# Antibody Fv variants against a plasmid stabilization protein

Target, a plasmid stabilization protein from Pseudomonadota: MKIVFEPLARAEFIEAARWYAAEAGRIYAADFRNEVHRTLTMASEHPAMGTPANNNTRQLVVHRYPYSIVYRTASETLHVIAVAHHSRRPGYWVGRR

Starting Fv: VH: QVQLQESGPGLVKPSETLSLTCTVSGFPVRSHPLHWVRQAPGKGLEWLGVIATPNGAKYNTPFTSRLTISVDTSKNQFSLKLSSVTAADTAVYYCARDHPLHFDHWGQGTLVTVSS VL: EIVLTQSPDFQSVTPKEKVTITCRASQSILGFLHWYQQKPDQSPKLLIKHASKLDSGIPSRFSGSGSGTDFTLTINSLEAEDAATYYCQQSRQYPWTFGQGTKLEIK

Backbone model:
């Protein structure tokens, strides 16, 4: 399944990785990116695994990190709607396309 | 000010369920992974498990059948339930905040004694 | 499961001396190793995160080093208030684990 980051989700992912690099070092940033990649792979292989969420999305928790991948599938494509830090209001992405 | 405070009964009978609540302040309970750690009298620290979201709990292997960690976002609390307790479950129980991938704040701890 | 083995288990030391505590992991944990201090009847307190980064407010006599499997906590010029039990902890993978602890006493 093809993986496509929506623009705001891409920005959230980049900002999160930069924050871990600055806060904890390059090893932590690389580990965070790797755990996001594993989560995307899981969602791509098992799209129904994620917990249903607002606006016809599903979410999976990124292992060991306070982030969830918010996604939906369409036409053999997995659309990443948000890389959501758990401090954000649930469903804050409902205005995204 | 970030604070965590454990509460619950200090005495639990064998075979019953140990139930504890951690009340957090200074941050929303959902914003960080939250952990339970215990320490038997005179012993070291033992990691019990973590919750990051209501369905995102992970448990240490010996506890997978007896331990439930849950969160109540409306009360800004998360909880531990440990079923079928024995004297081996007597310990000080700590809640702790994960930020990032280490415990930056701990509760004061609460002693739970399992005895008849 | 990743086992953390600390050395020594116990040490009695004189103030102003240098103390070295080691933590060895059963497999590589990269830099996901943290150190805590626990005084009697108190909760643990973070000293060092990410192997070598001193937490805010911790005296500079404390330092950490290492990566992979071998890690060291050092206290330069020990003070009486440093009498405590010290734990290492890894966050490389679940279950998270602690070392068995190192108890320091002051003569």
């Amino acid at each position: 399944m093809k993986i496509v980051f929506e623009p705001l989700a891409r920005a959230e992912f980049i900002e999160a990785a930069r924050w871990y690099a600055a806060e904890a070092g390059r090893i932590y940033a690389a580990d965070f990116r790797n755990e996001v990649h594993r989560t995307l792979t899981m969602a791509s292989e098992h799209p129904a695994m994620g917990t249903p969420a607002n606006n016809n999305t599903r979410q999976l928790v990124v292992h060991r990190y306070p982030y969830s991948i918010v996604y939906r599938t369409a036409s053999e494509t997995l659309h990443v709607i948000a890389v959501a830090h758990h401090s954000r209001r649930p469903g804050y992405w409902v205005g995204r396309r | 000010q970030v604070q965590l405070q454990e509460s619950g009964p200090g005495l639990v009978k064998p075979s019953e369920t140990l139930s504890l609540t951690c009340t957090v302040s200074g941050f929303p309970v959902r914003s960080h992974p939250l952990h339970w750690v215990r320490q038997a009298p005179g012993k070291g620290l033992e990691w019990l498990g973590v919750i990051a979201t209501p369905n995102g709990a992970k448990y240490n292997t010996p506890f997978t059948s007896r331990l439930t960690i849950s969160v109540d976002t409306s009360k800004n609390q998360f909880s531990l339930k440990l079923s079928s307790v024995t004297a081996a479950d007597t310990a000080v129980y700590y809640c702790a905040r994960d930020h990032p991938l280490h415990f930056d704040h701990w509760g004061q701890g609460t002693l739970v004694t399992v005895s008849s | 499961e990743i086992v953390l083995t600390q050395s020594p288990d116990f040490q009695s030391v004189t103030p102003k001396e240098k103390v070295t505590i080691t933590c060895r992991a059963s497999q590589s944990i990269l830099g996901f190793l943290h150190w805590y201090q626990q005084k009697p009847d108190q909760s643990p307190k973070l000293l060092i995160k990410h192997a070598s980064k001193l937490d805010s407010g911790i005296p500079s006599r404390f330092s950490g080093s290492g990566s992979g499997t071998d890690f060291t906590l050092t206290i330069n010029s020990l003070e009486a208030e440093d009498a405590a039990t010290y734990y290492c902890q890894q966050s490389r993978q679940y279950p998270w684990t602690f070392g068995q602890g190192t108890k320091l006493e002051i003569k």

Binder residues carry H: or L: for the heavy or light chain, numbered sequentially along each; target residues have no prefix. The site combines a helical surface (Trp19, Tyr20, Glu23, Ala24, Ile27, Tyr28, Asp31) with two strand-and-loop segments, Val61 to Pro66 and His85 to Arg88.

All structures and outcomes here are computed, not measured. The starting Fv is the first lead.

## L:Tyr94 to Trp

Changing L:tyrosine 94 to tryptophan is predicted to be harmful. In CDR-L3, the tyrosine lies against His63 and Arg64. The larger indole may fit this loop poorly, although the candidate has no reliable structure to confirm that.

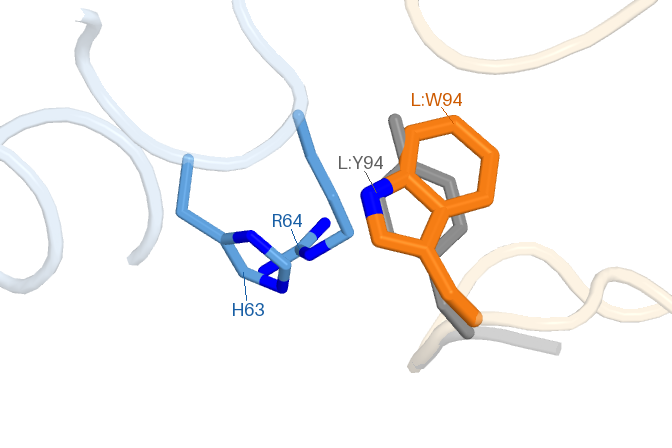
L:Tyr94 to Trp beside His63 and Arg64, with the old side chain gray, the new one orange and target residues blue. Dashes in these pictures mark polar contacts in a single prediction; the text goes by what most predictions agree on, which may be fewer bonds.

## H:Arg30 to Tyr, H:Ser31 to Leu

Together, H:arginine 30 to tyrosine and H:serine 31 to leucine are predicted to be very harmful. The original CDR-H1 residues meet Pro90 and Ser87, respectively. Their more hydrophobic replacements cannot be placed with confidence, and neither can be blamed alone.

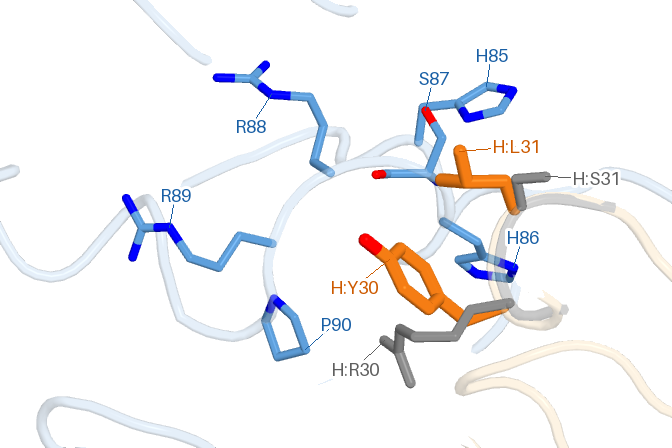
H:Arg30 to Tyr and H:Ser31 to Leu, overlaid on the earlier pose near Ser87 and Pro90.

## L:His50 to Trp

The prediction for L:histidine 50 to tryptophan is harmful. This CDR-L2 histidine rests against Ala24 and Tyr28 and hydrogen-bonds to the latter. A double ring may need more room than the helical surface allows.

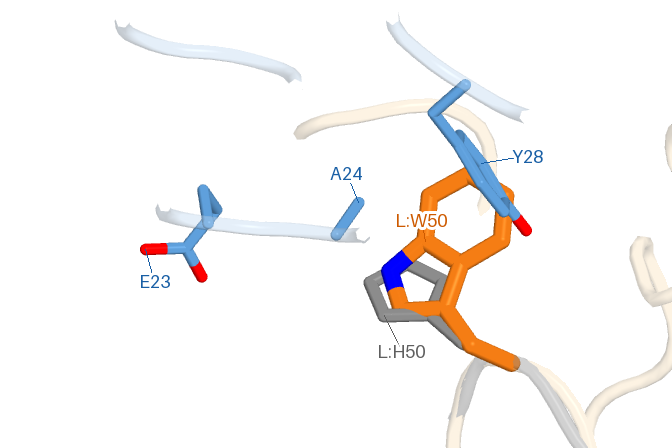
L:His50 to Trp, superimposed on the earlier pose beside Glu23, Ala24 and Tyr28.

## L:Ser91 to Ala, L:Tyr94 to Phe

Pairing L:serine 91 to alanine with L:tyrosine 94 to phenylalanine is predicted to be harmful. L:Ser91 only grazes Tyr28 and Arg64, while L:Tyr94 covers His63 and Arg64. Each change removes a hydroxyl; either loss could matter, and the new geometry is uncertain.

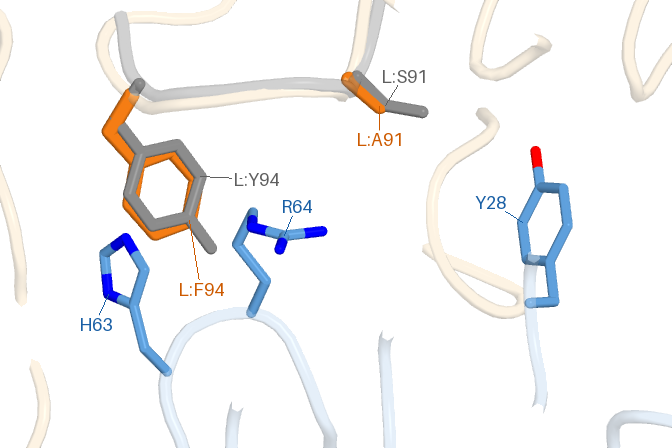
L:Ser91 to Ala and L:Tyr94 to Phe, with Tyr28, His63 and Arg64.

## L:Tyr94 to Arg

A very harmful effect is predicted for L:tyrosine 94 to arginine. It trades the ring against His63 and Arg64 for a flexible, positive side chain. Repulsion from Arg64 is plausible, though no dependable pose shows it.

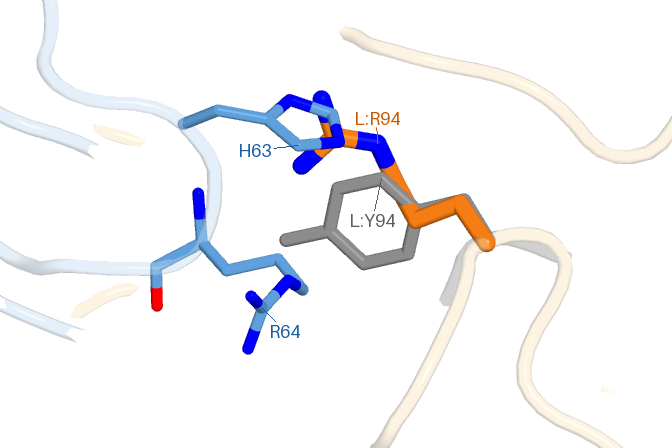
L:Tyr94 to Arg, laid onto the earlier pose by His63 and Arg64.

## L:Ser91 to Gly, L:Tyr94 to Ile

This candidate combines L:serine 91 to glycine with L:tyrosine 94 to isoleucine and is predicted to be very harmful. Its contacts are unresolved. Glycine may loosen CDR-L3, while branched isoleucine offers His63 and Arg64 no flat face.

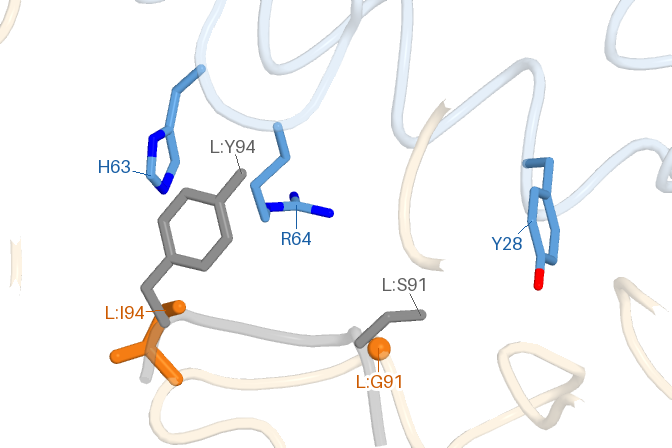
L:Ser91 to Gly and L:Tyr94 to Ile near Tyr28, His63 and Arg64.

## L:Phe32 to Tyr

Changing L:phenylalanine 32 to tyrosine is predicted to be very harmful. The CDR-L1 ring nestles against Ile27, Tyr28 and Asp31. The tyrosine's placement is unclear, but its extra hydroxyl may crowd these residues or be buried without a suitable partner.

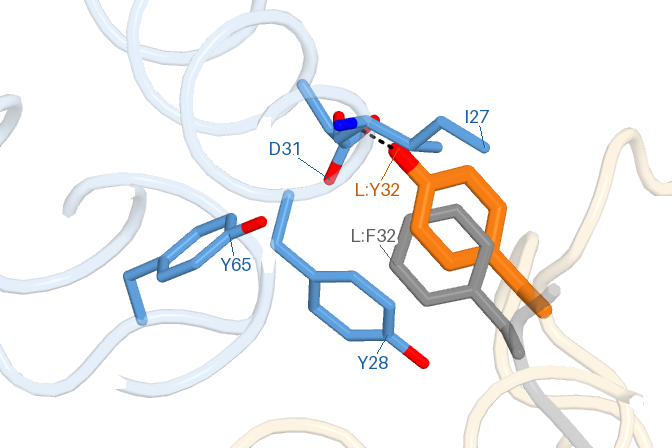
L:Phe32 to Tyr among Ile27, Tyr28, Asp31 and Tyr65.

## L:His50 to Tyr

For L:histidine 50 to tyrosine, the predicted effect is very harmful. No trustworthy arrangement replaces the histidine's contacts with Ala24 and Tyr28. Taken with tryptophan, this suggests a preference for a compact, polar ring.

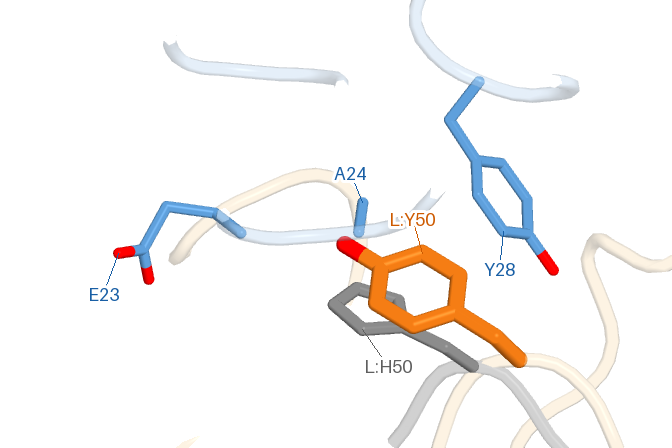
L:His50 to Tyr next to Glu23, Ala24 and Tyr28.

## H:Gly56 to Asn

Changing H:glycine 56 to asparagine is predicted to be very helpful. The CDR-H2 glycine makes no consistent target contact, whereas asparagine reaches Val61. The benefit probably comes from covering more surface with a modest side chain whose amide can remain solvated. This candidate becomes the current lead.

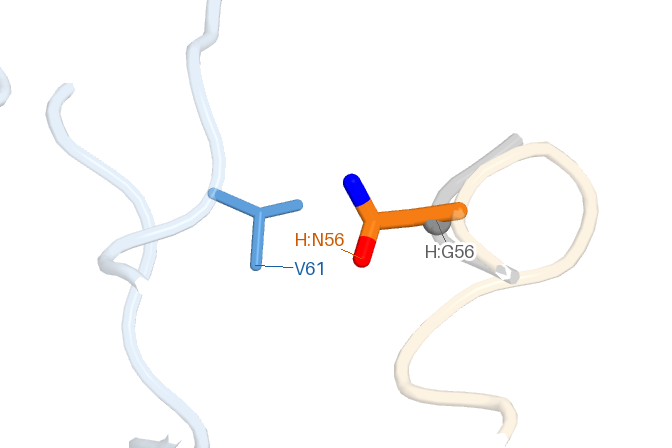
H:Gly56 to Asn beside Val61.

## H:Leu101 to Val, L:Arg92 to Ser

Combined, H:leucine 101 to valine and L:arginine 92 to serine are predicted to be very harmful. The CDR-H3 leucine contacts Tyr28, Arg64 and Tyr65. L:Arg92 forms a salt bridge with Asp31 and a backbone hydrogen bond to Arg64, despite their like charges. Shorter reach, loss of the salt bridge, or both could be responsible.

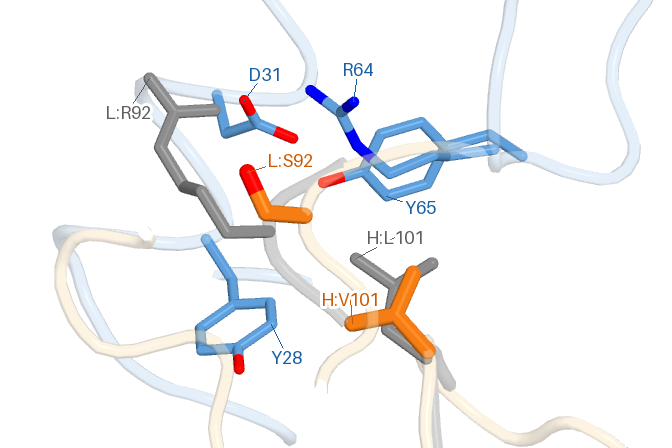
H:Leu101 to Val and L:Arg92 to Ser, with Tyr28, Asp31, Arg64 and Tyr65.

## L:Lys53 to Tyr

The change of L:lysine 53 to tyrosine is predicted to be very harmful. In CDR-L2, a hydrogen bond to the Glu23 backbone gives way to packing against Ala24. Elsewhere, H:Pro100 gains packing and a backbone hydrogen bond with Tyr28. These additions apparently cannot replace the lysine's bond or its charge near acidic Glu23.

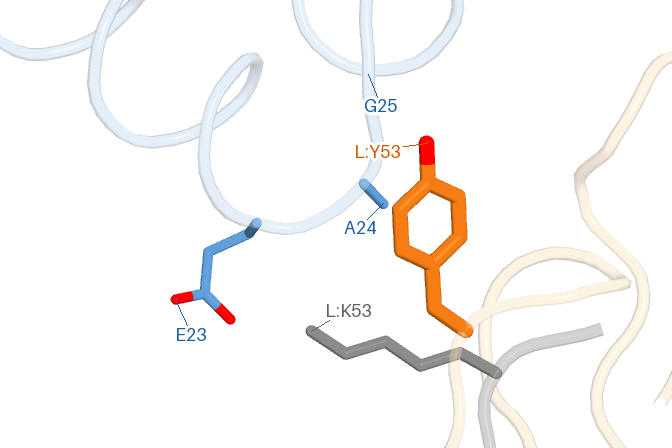
L:Lys53 to Tyr alongside Glu23, Ala24 and Gly25.

## H:Arg30 to Lys, H:Leu101 to Val

With H:arginine 30 to lysine and H:leucine 101 to valine, the prediction is very harmful. In the current lead, H:Arg30 merely brushes His86, Ser87 and Arg88. Suspicion falls on shortening the leucine that spans Tyr28, Arg64 and Tyr65, but valine is not tested alone.

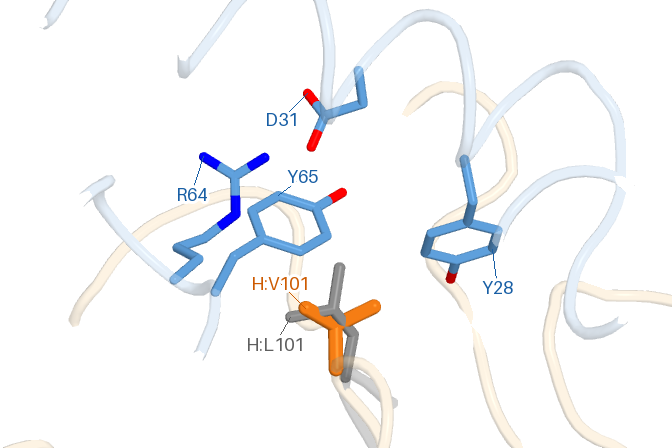
H:Leu101 to Val near Tyr28, Asp31, Arg64 and Tyr65.

## L:Tyr94 to Glu

Switching L:tyrosine 94 to glutamate is predicted to be harmful. Glutamate keeps contact with His63 and Arg64, and H:Lys58 now leans on His63. The contacts do not explain the loss; an opposite charge near Arg64 seems an inadequate substitute for tyrosine.

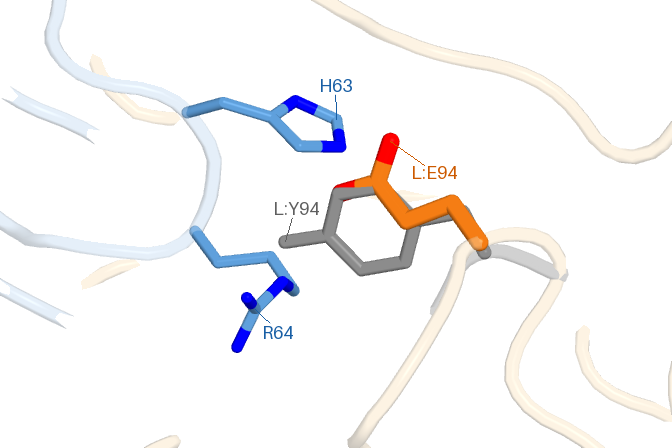
L:Tyr94 to Glu beside His63 and Arg64.

## H:Leu101 to Arg

On its own, H:leucine 101 to arginine is predicted to be very harmful. The new side chain has no settled placement. Charge likely suits leucine's spot against Tyr28, Arg64 and Tyr65 poorly, especially a charge matching that of Arg64.

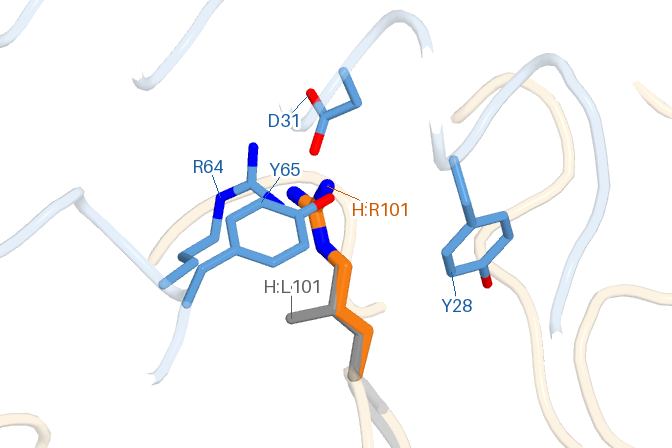
H:Leu101 to Arg, overlaid on the earlier pose with Tyr28, Asp31, Arg64 and Tyr65.

## H:Lys58 to Glu, H:Pro100 to Val

Together, H:lysine 58 to glutamate and H:proline 100 to valine are predicted to be very helpful. In CDR-H3, valine keeps proline's contacts with Trp19 and Tyr20 and adds Tyr28. In CDR-H2, glutamate only skims His63, as lysine does. Fuller packing against the aromatic rings is a plausible cause, but the charge reversal may contribute. Both changes join H:Asn56 in the current lead.

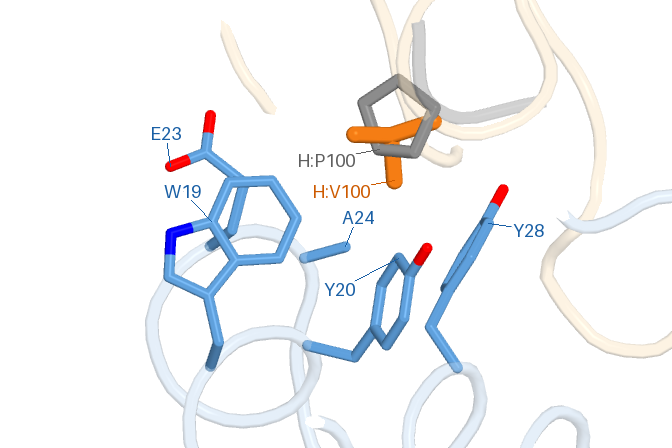
H:Pro100 to Val among Trp19, Tyr20 and Tyr28.

## H:Glu58 to Asp, H:Leu101 to Tyr

Pairing H:glutamate 58 to aspartate with H:leucine 101 to tyrosine is predicted to be very harmful. H:Glu58 hardly engages His63, so crowding by the new ring at Tyr28, Arg64 and Tyr65 seems the likelier cause. The changes are not separated, however, and the pose is uncertain.

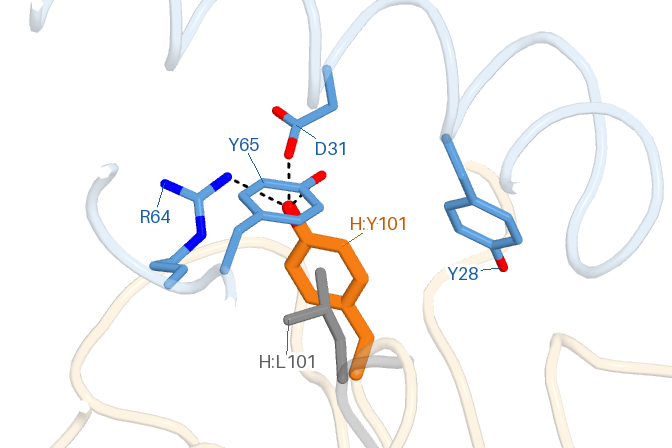
H:Leu101 to Tyr beside Tyr28, Asp31, Arg64 and Tyr65.

## L:Leu33 to Lys

Changing L:leucine 33 to lysine is predicted to be harmless, with essentially no effect. Either CDR-L1 residue makes only marginal contact with Tyr28, which may explain the indifference. The current lead keeps leucine.

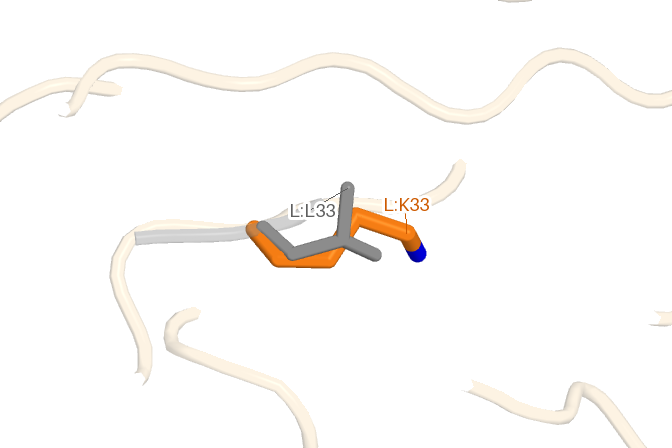
L:Leu33 to Lys, with no target residue close enough to draw.

## H:Arg30 to His, L:Ser91 to Tyr

For H:arginine 30 to histidine with L:serine 91 to tyrosine, the predicted effect is very harmful. H:Arg30 lightly touches His86, Ser87 and Arg88, while L:Ser91 makes a backbone hydrogen bond to Arg64 in the current lead. A bulky tyrosine could disturb that bond, though neither change is isolated.

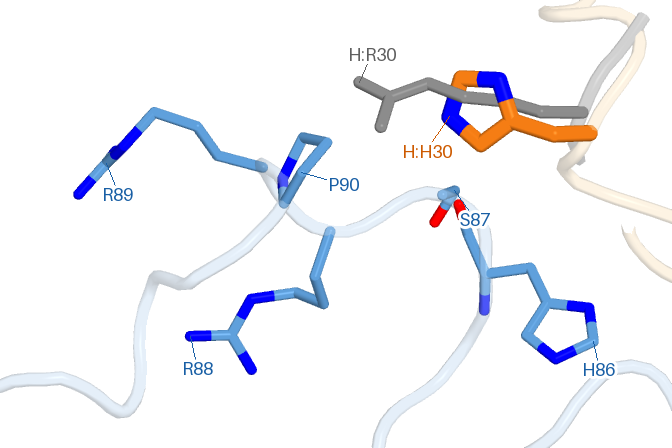
H:Arg30 to His near target residues His86 through Pro90.

## What this target wants

The best design carries H:Asn56, H:Glu58 and H:Val100. It ranks far above the start, and its interface is confidently predicted.

Final Fv: VH: QVQLQESGPGLVKPSETLSLTCTVSGFPVRSHPLHWVRQAPGKGLEWLGVIATPNNAEYNTPFTSRLTISVDTSKNQFSLKLSSVTAADTAVYYCARDHVLHFDHWGQGTLVTVSS VL: EIVLTQSPDFQSVTPKEKVTITCRASQSILGFLHWYQQKPDQSPKLLIKHASKLDSGIPSRFSGSGSGTDFTLTINSLEAEDAATYYCQQSRQYPWTFGQGTKLEIK

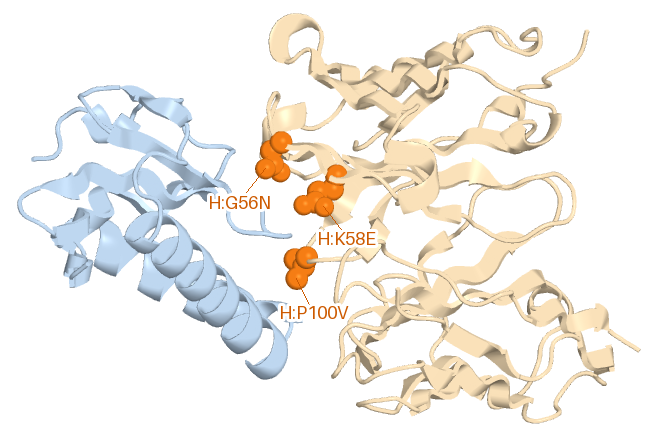
The final complex, target pale blue and binder pale orange, with side chains that differ from the start as orange spheres.

On the helical surface, the predictions favor closely fitted, mostly nonpolar packing around Tyr28. H:Val100 also covers Trp19 and Tyr20, H:Leu101 extends to Arg64 and Tyr65, L:Phe32 meets Ile27 and Asp31, and compact L:His50 sits against Ala24.

They also favor two positive side chains: L:Lys53 for the Glu23 backbone and L:Arg92 for Asp31. Along the Val61 to Arg64 segment, they prefer asparagine over glycine at H:56, tyrosine at L:94 and, tentatively, serine at L:91. H:Glu58 and H:Val100 are supported only as a pair.

The predictions argue against larger rings at L:50, a ring hydroxyl at L:32, tyrosine at L:53 and either charge at L:94. Every candidate replacing H:Leu101 fares far worse, though only arginine is tested alone. Added bulk, and even added contacts, do not reliably improve the predicted fit.